User: The target is an SRPBCC domain-containing protein from a Pyrinomonadaceae bacterium.

Target sequence: MSRTVNVPLANLYKAVANEKSRSSWLPEVGLVVRKATAHKSMRVTWKDGKTSLEINFLPKGDAKSQVVVQHSKLPDAKAAAKMKTFWGKALDQLRKSLGG

Starting binder sequence: SNKLYVAFRESDYDRAEAWFRERGLEEKIQYVADPEISERVVKEFKEKGLLDLKEGEEYNVLEVKDEKVFREFLEFLRQ

Here is the predicted structure of the unmutated complex.
């Protein structure tokens, strides 16, 4: 699931990586960061303690950037479809929190 | 405020992970994604000569929850 936003890469990265900024579009707690490469990627254990997020950040110009969320280790296709819908809505809220 | 942080190059990630795994120390570390913290730690490490990053080079920042582990990991990174 991905979204392109009209903000610089550093702004998008902070909106995901800073807990206070993240809480406005992703209120879920108990996320554990297992790897973070600044402005490039995060690997996160989801709140269930079992499934994984791989979050990638891509520059699309000086005032534009992209976030890509891959939610892996989901138990079946039904869970994957549910989480795809969830991330679509969550990333739309992220885009709104950044002003578009 | 009393937390122990280490910044290191992305090129050291695999050997850092192996070092912690071989010693069973995974519960003693926490990756830091928050740029308000990670950028400060990188600047500090550069100023102390503990980290040599080229412009644009990728890095990781860890909180280390044990002082002995912190000192041993820093020594390991110099190898």
């Amino acid at each position: 699931m991905s979204r392109t936003v009209n903000v610089p890469l550093a702004n998008l990265y902070k909106a995901v990586a800073n807990e206070k900024s993240r809480s406005s579009w992703l209120p879920e707690v108990g996320l554990v960061v297992r790897k973070a490469t600044a402005h490039k990627s995060m690997r996160v254990t989801w709140k269930d303690g079992k499934t994984s997020l791989e979050i990638n950040f891509l520059p699309k110009g000086d005032a534009k950037s992209q976030v890509v969320v891959q939610h892996s280790k989901l138990p079946d296709a039904k869970a994957a479809a549910k989480m795809k819908t969830f991330w679509g809505k969550a990333l739309d809220q992220l885009r709104k929190s950044l002003g578009g | 405020s009393n937390k122990l942080y280490v910044a290191f190059r992305e090129s050291d990630y695999d050997r850092a992970e192996a070092w912690f795994r071989e010693r069973g120390l995974e519960e003693k570390i926490q990756y830091v994604a928050d740029p308000e913290i990670s950028e400060r730690v990188v600047k500090e490490f550069k100023e102390k000569g503990l980290l040599d990053l080229k412009e644009g080079e990728e890095y990781n920042v860890l909180e280390v929850k044990d002082e002995k582990v912190f000192r041993e990991f820093l020594e390991f990174l110099r190898q």

Advisor: All structures and binding effects here are predictions from evaluating computer-modelled interfaces, not measurements.

User: The first round is Y59F. The binder's Tyr59, on its second strand, rests against target Ala38. Is this a gain or a loss for binding?

Advisor: Seemingly neither; the prediction is a wash. Phe59 only grazes target Ala36, and the tyrosine hydroxyl appears dispensable. The starting design remains the template.

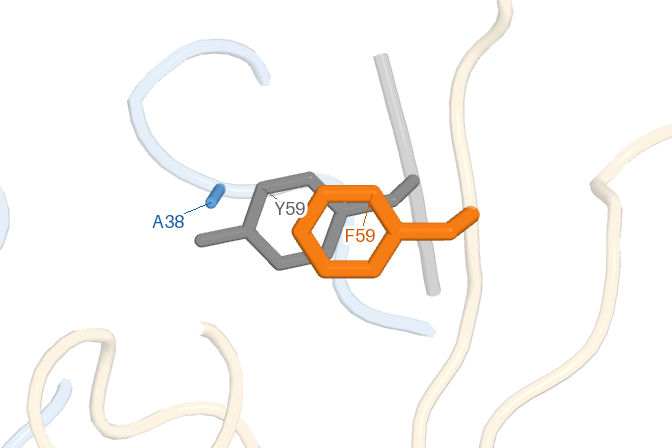
Y59F beside target Ala38, with the old side chain gray, the new one orange and target residues blue. Here and below, any dashes link polar atoms that lie close in one sampled model; the text counts only contacts that most of the models share.

User: Next is F8I+Y31F+A33D. Binder Phe8 has no steady target contact, while its loop residue Tyr31 lies against target Val33, Arg34 and Lys35. Binder Ala33 touches target Ala17, Val33 and Met42, and its backbone hydrogen-bonds to target Tyr13. Better or worse than the template?

Advisor: Neither; predicted binding is about equal, so the template stays. The pose differs, however: Phe31 meets target Asn56, Leu58 and Val68, and Asp33 meets target Pro59. The tie therefore does not show that the original site tolerates these substitutions.

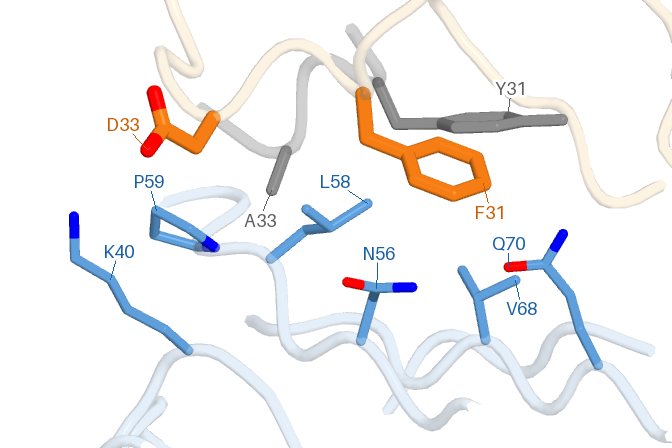
Y31F and A33D near target Asn56, Leu58, Pro59 and Val68, with the old binder laid onto the new pose.

User: Suppose D34T is introduced. The binder's loop residue Asp34 touches and hydrogen-bonds to target Asn18. What happens?

Advisor: Binding is predicted to weaken, and no reliable pose emerges. Branched, neutral threonine may be a poor replacement for a carboxylate that accepts a hydrogen bond.

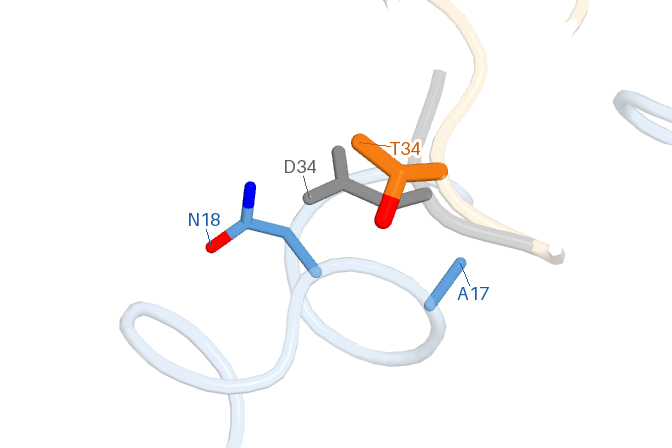
D34T with target Ala17 and Asn18.

User: Y59S replaces the binder tyrosine resting on target Ala38. Gain or loss?

Advisor: Seemingly a large gain in predicted binding, making this the template. Ser59 just brushes target Ala36 and Thr37, so new contacts hardly explain it. Since phenylalanine changes little, removing the ring may let the strand settle more comfortably.

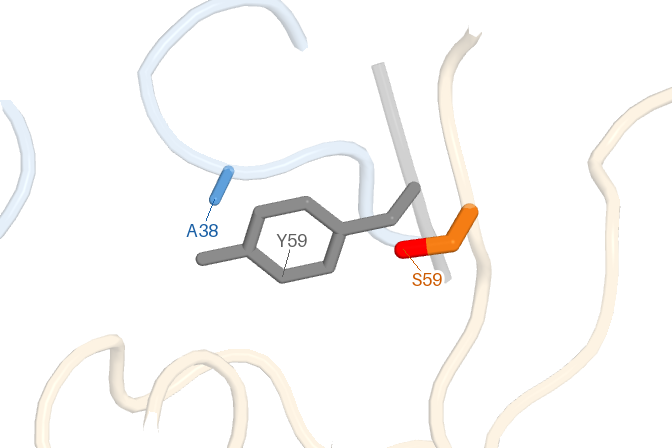
Y59S beside target Ala38.

User: Binder Glu39, in the second helix, hydrogen-bonds to target His39. Does E39Y leave binding better or worse?

Advisor: Worse, by prediction. Tyr39 keeps a hydrogen bond to that histidine and adds contact with it and target Ala38, so lost contacts are not the explanation. An acid may simply suit this spot better than a ring.

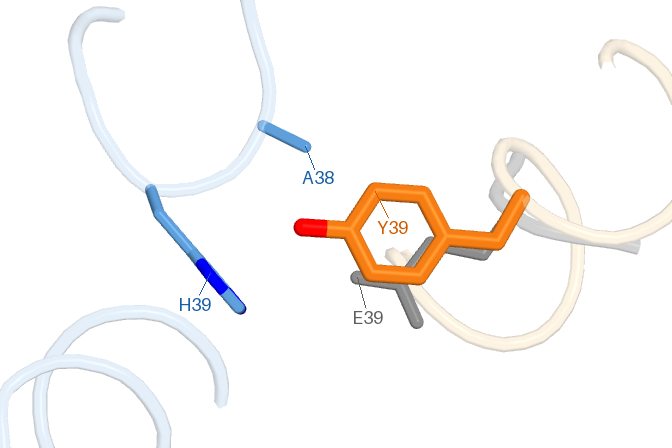
E39Y with target Ala38 and His39.

User: Suppose we make Y13H+F45M+S59Y. Binder Tyr13 leans on target Lys35 and hydrogen-bonds to the backbone of target Arg34. Binder Phe45 has no steady target contact, and Ser59 skims target Ala36 and Thr37.

Advisor: Binding is expected to weaken greatly. His13 keeps the Lys35 contact but loses the hydrogen bond, while Tyr59 touches target Ala38 and bonds to it backbone to backbone. Undoing the helpful serine plausibly contributes, though no substitution is isolated.

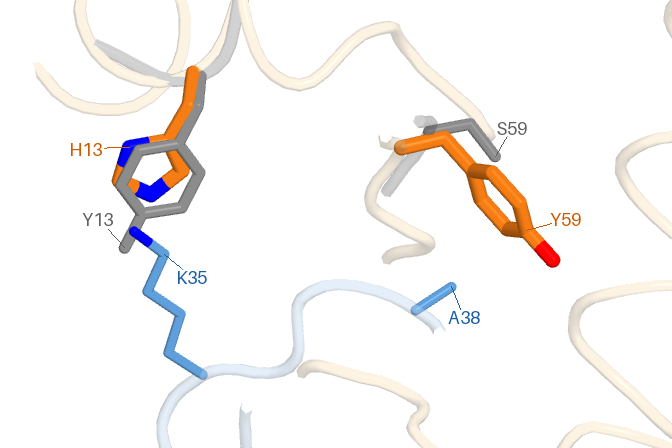
Y13H and S59Y with target Lys35 and Ala38, the old binder laid onto the new pose.

User: The binder's loop residue Glu58 touches target Thr37 and Lys40, forming a salt bridge with the lysine. Is E58V a gain or a loss?

Advisor: Seemingly a loss, in the model. Val58 retains only Thr37. A short, nonpolar side chain probably cannot accompany Lys40 as a longer, polar one does.

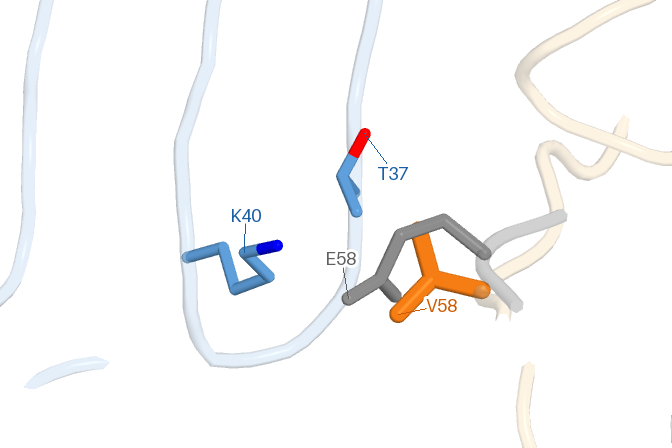
E58V with target Thr37 and Lys40.

User: D34E lengthens the binder acid that hydrogen-bonds to target Asn18. Better or worse?

Advisor: Neither; computed binding looks about equal, and Asp34 stays. Glu34 only skims target Ala17, Asn18 and Glu19, without the hydrogen bond. Given threonine's result, charge or an unbranched shape may matter more than that particular bond.

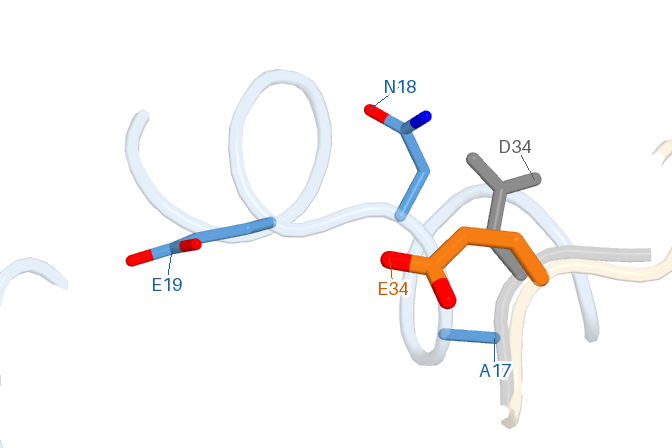
D34E with target Ala17, Asn18 and Glu19.

User: Suppose A33I+E36M+E58A goes in. Binder Ala33 nestles among target Ala17, Val33 and Met42, its backbone bonded to target Tyr13. Binder Glu36 and Glu58 form salt bridges with target Lys14 and Lys40, respectively.

Advisor: Predicted binding falls sharply, with no trustworthy pose. Isoleucine may crowd the alanine's niche while both acids are removed, but these effects cannot be separated.

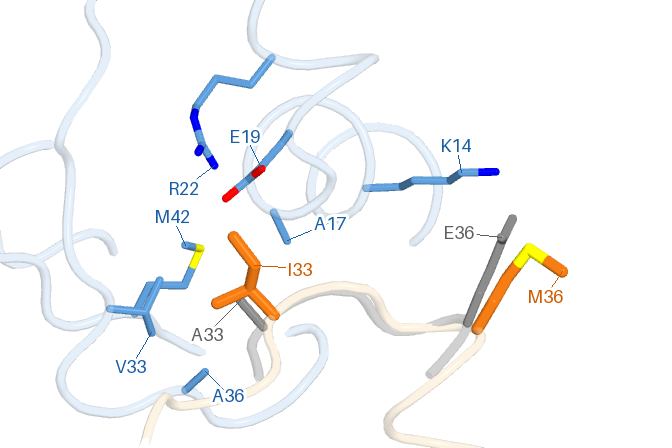
A33I and E36M near target Lys14, Ala17, Val33 and Met42, with the variant laid onto the earlier pose.

User: In Y13L+Q30K+E36F, binder Tyr13 starts against target Lys35, bonded to the Arg34 backbone. Binder Gln30 hydrogen-bonds to the backbone of target Val33, and Glu36 pairs with target Lys14. Gain or loss?

Advisor: Seemingly a loss in predicted binding. Leu13 still touches Lys35, Lys30 finds no steady partner, and Phe36 grazes target Asn18. Binder Glu10 gains a salt bridge to target Lys40, which apparently does not offset the polar links lost.

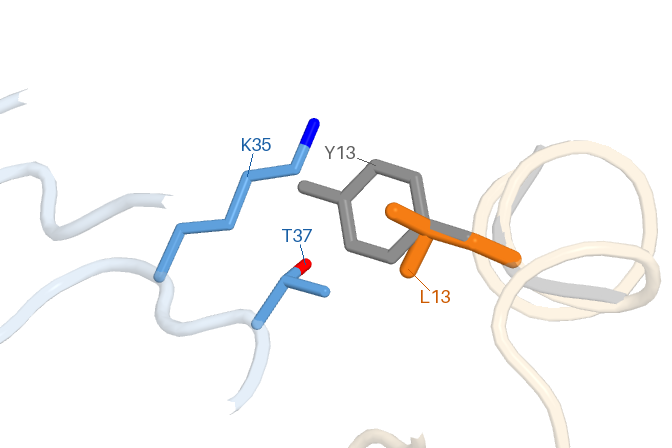
Y13L with target Lys35 and Thr37, the old binder laid onto the new pose.

User: What about E10F+S38Y+E58L? Binder Glu10 and Glu58 form salt bridges with target Lys35 and Lys40, respectively, and Glu58 also touches target Thr37. Binder Ser38 has no steady target contact. Better or worse?

Advisor: Far worse in the prediction, which yields no dependable pose. Putting hydrophobic groups in place of two acids facing lysines is a plausible cause, although Tyr38 could contribute.

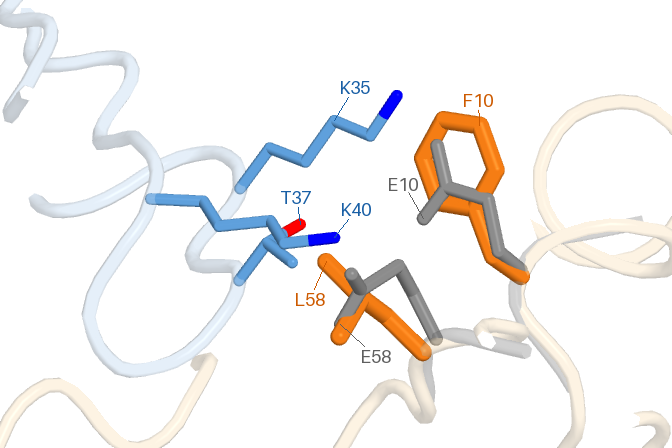
E10F and E58L near target Lys35, Thr37 and Lys40, with the variant laid onto the earlier pose.

User: Suppose we try Y13H+Y31L+D34R. Binder Tyr13 contacts target Arg34 and Lys35, Tyr31 covers both plus target Val33, and Asp34 bonds to target Asn18.

Advisor: Binding is expected to drop steeply, and the pose becomes uncertain. Shrinking both tyrosines could strip cover from the target's strand, and arginine adds positive charge near a lysine-rich surface. Their individual shares are unknown.

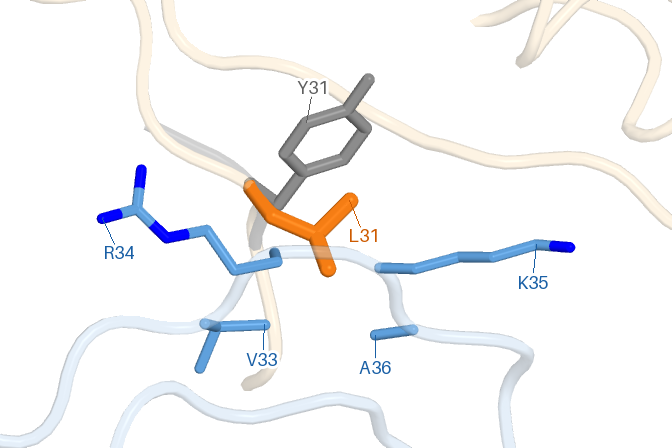
Y31L near target Val33, Arg34, Lys35 and Ala36, with the variant laid onto the earlier pose.

User: Binder Asn60, on the second strand, lightly touches target Lys35 and Ala36. Is N60I a gain or a loss?

Advisor: Seemingly a gain, as modelled, and it joins Ser59 in the template. Ile60 sits against Lys35. Isoleucine favors strands and probably suits the nonpolar stem of that lysine.

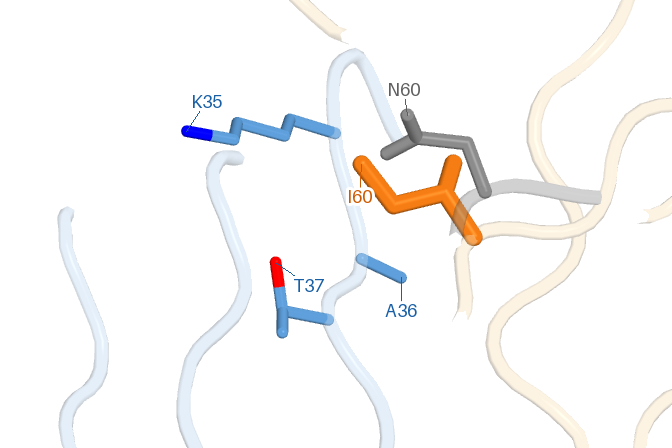
N60I with target Lys35, Ala36 and Thr37.

User: Consider E58N+S59Y+K68R. In this template, binder Glu58 touches target Thr37 and Lys40, Ser59 brushes target Ala36 and Thr37, and Lys68 has no steady target contact. Better or worse?

Advisor: Neither; predicted binding is about equal, so the template holds. Asn58 keeps both contacts, and Tyr59 again meets target Ala38 with a backbone hydrogen bond. This suggests that position 58 can do without a charge, and that serine's advantage depends on its neighbors.

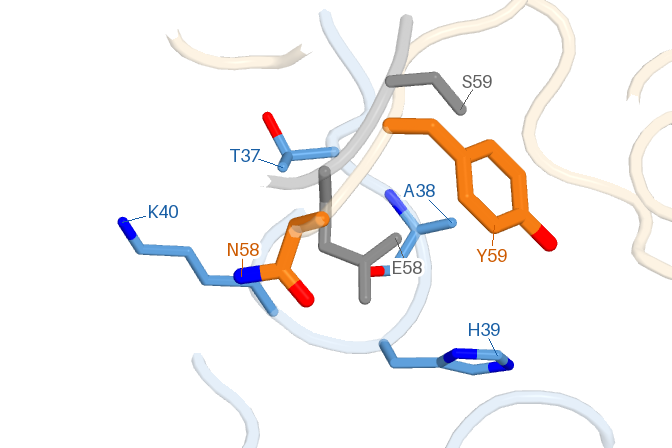
E58N and S59Y with target Thr37, Ala38, His39 and Lys40.

User: Suppose Q30V is introduced, where the binder's loop residue Gln30 hydrogen-bonds to the backbone of target Val33.

Advisor: Binding would probably weaken, the model suggests. Val30 makes no steady target contact, so the bond may be lost with too little in return, even though binder Glu10 gains one to target Thr37.

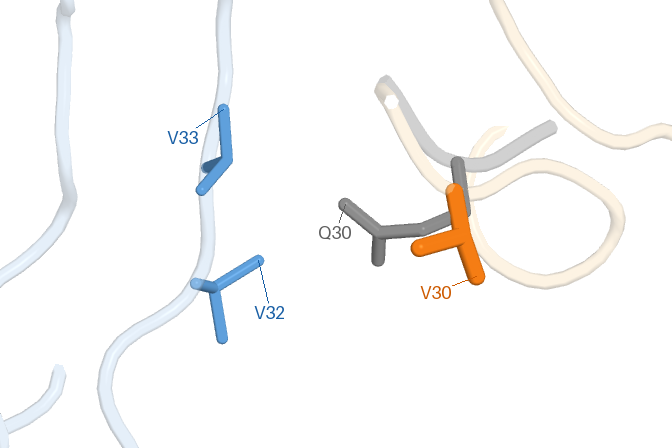
Q30V with target Val32 and Val33.

User: Next is Q30I+E36T+E39D. Binder Gln30 bonds to the target's Val33 backbone, Glu36 forms a salt bridge with target Lys14, and Glu39 now only grazes target His39. Gain or loss?

Advisor: Seemingly a gain in computed binding, and all three enter the template. Ile30 has no steady target contact, Thr36 skims target Lys14 and Asn18, and Asp39 hydrogen-bonds to His39. The shorter acid may outweigh the lost bonds, but no variant isolates it.

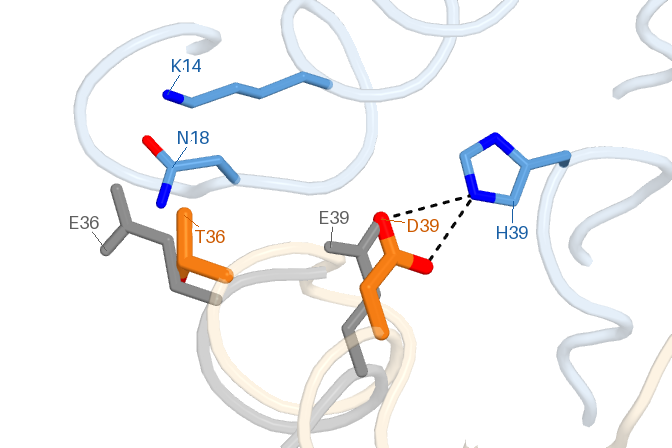
E36T and E39D with target Lys14, Asn18 and His39.

User: The binder's loop residue Gly56 hydrogen-bonds through its backbone to target Lys40. Is G56D better or worse?

Advisor: Far worse, by prediction, with no convincing pose. Although an acid near lysine sounds attractive, the loop may need a backbone shape that glycine adopts far more easily.

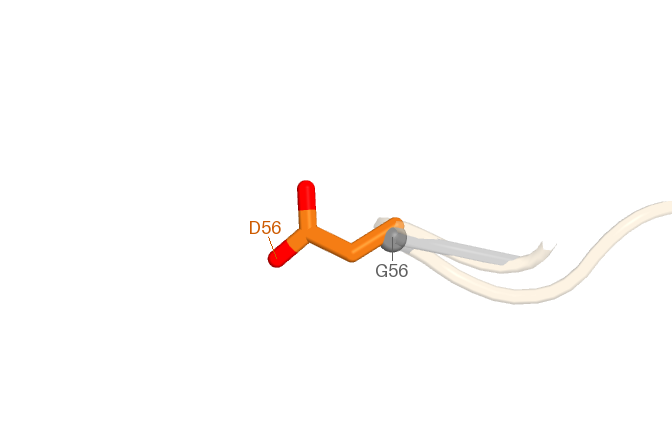
G56D, with the variant laid onto the earlier pose and no target residue close enough to draw.

User: Suppose Y13W+D39T+I60S is introduced. Binder Tyr13 leans on target Lys35, Asp39 bonds to target His39, and Ile60 now rests on target Thr37.

Advisor: Predicted binding weakens greatly, and no pose is reliable. Losing the acid and the isoleucine's nonpolar surface could both hurt, as could tryptophan's bulk.

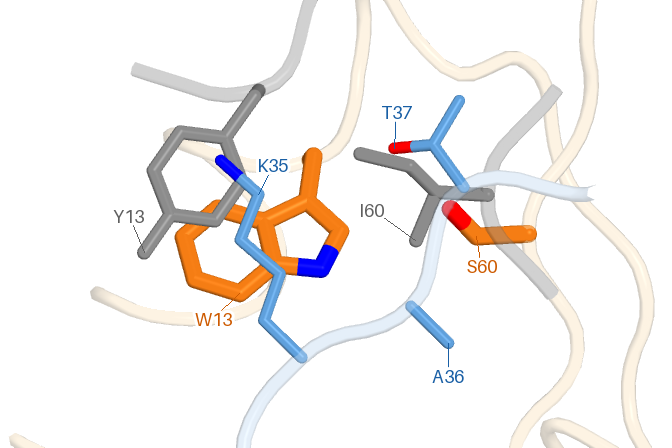
I60S and Y13W with target Lys35, Ala36 and Thr37.

User: I60F replaces the binder isoleucine resting on target Thr37. Gain or loss?

Advisor: Seemingly a large loss, as modelled. Phe60 lies against target Lys35 and the pose shifts. Binder Glu10 loses target Thr37 and its salt bridge to Lys40, while Asp39 loses its bond to target His39. The ring is probably too bulky here.

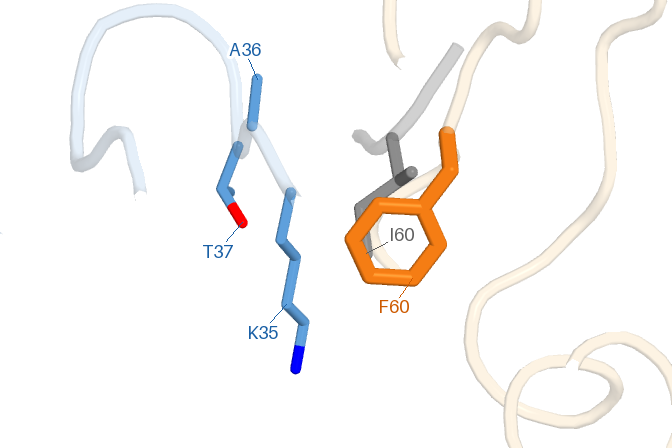
I60F with target Lys35, Ala36 and Thr37.

User: Which design is best overall?

Advisor: The one carrying Q30I+E36T+E39D+Y59S+N60I. It is predicted to bind far better than the start, with a confidently modelled interface.

Final sequence: SNKLYVAFRESDYDRAEAWFRERGLEEKIIYVADPTISDRVVKEFKEKGLLDLKEGEESIVLEVKDEKVFREFLEFLRQ

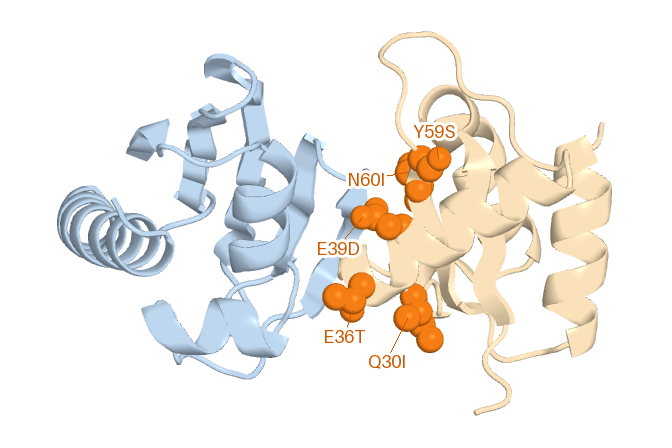
The whole final complex, with the target pale blue, the binder pale orange and side chains that differ from the start as orange spheres.

User: What does this target want from a binder?

Advisor: The predictions favor a close fit along target Val33 through Lys40, with acids near its lysines and histidine. On the binder's strand, they favor small Ser59, whose backbone bonds to target Ala38, and a medium, branched hydrophobe, Ile60, against target Thr37. The preceding loop seems to need Gly56 and a polar residue at 58, both beside target Lys40. Binder Glu10 pairs with that lysine, and Asp39 bonds to target His39.

Binder Tyr13 and Tyr31 cover target Lys35, small Ala33 fits against target Val33 and Met42, and Pro35 rests on target Tyr13 and Lys14. None is tested alone, so their importance is less certain. Binder position 34, by target Asn18, accepts either acid. The original polar contacts from binder positions 30 and 36 can be given up, at least alongside Asp39.

The predictions argue against rings at binder positions 39 and 60, threonine at 34, valine at 30 or 58, aspartate at 56, and replacing several lysine-facing acids with hydrophobes.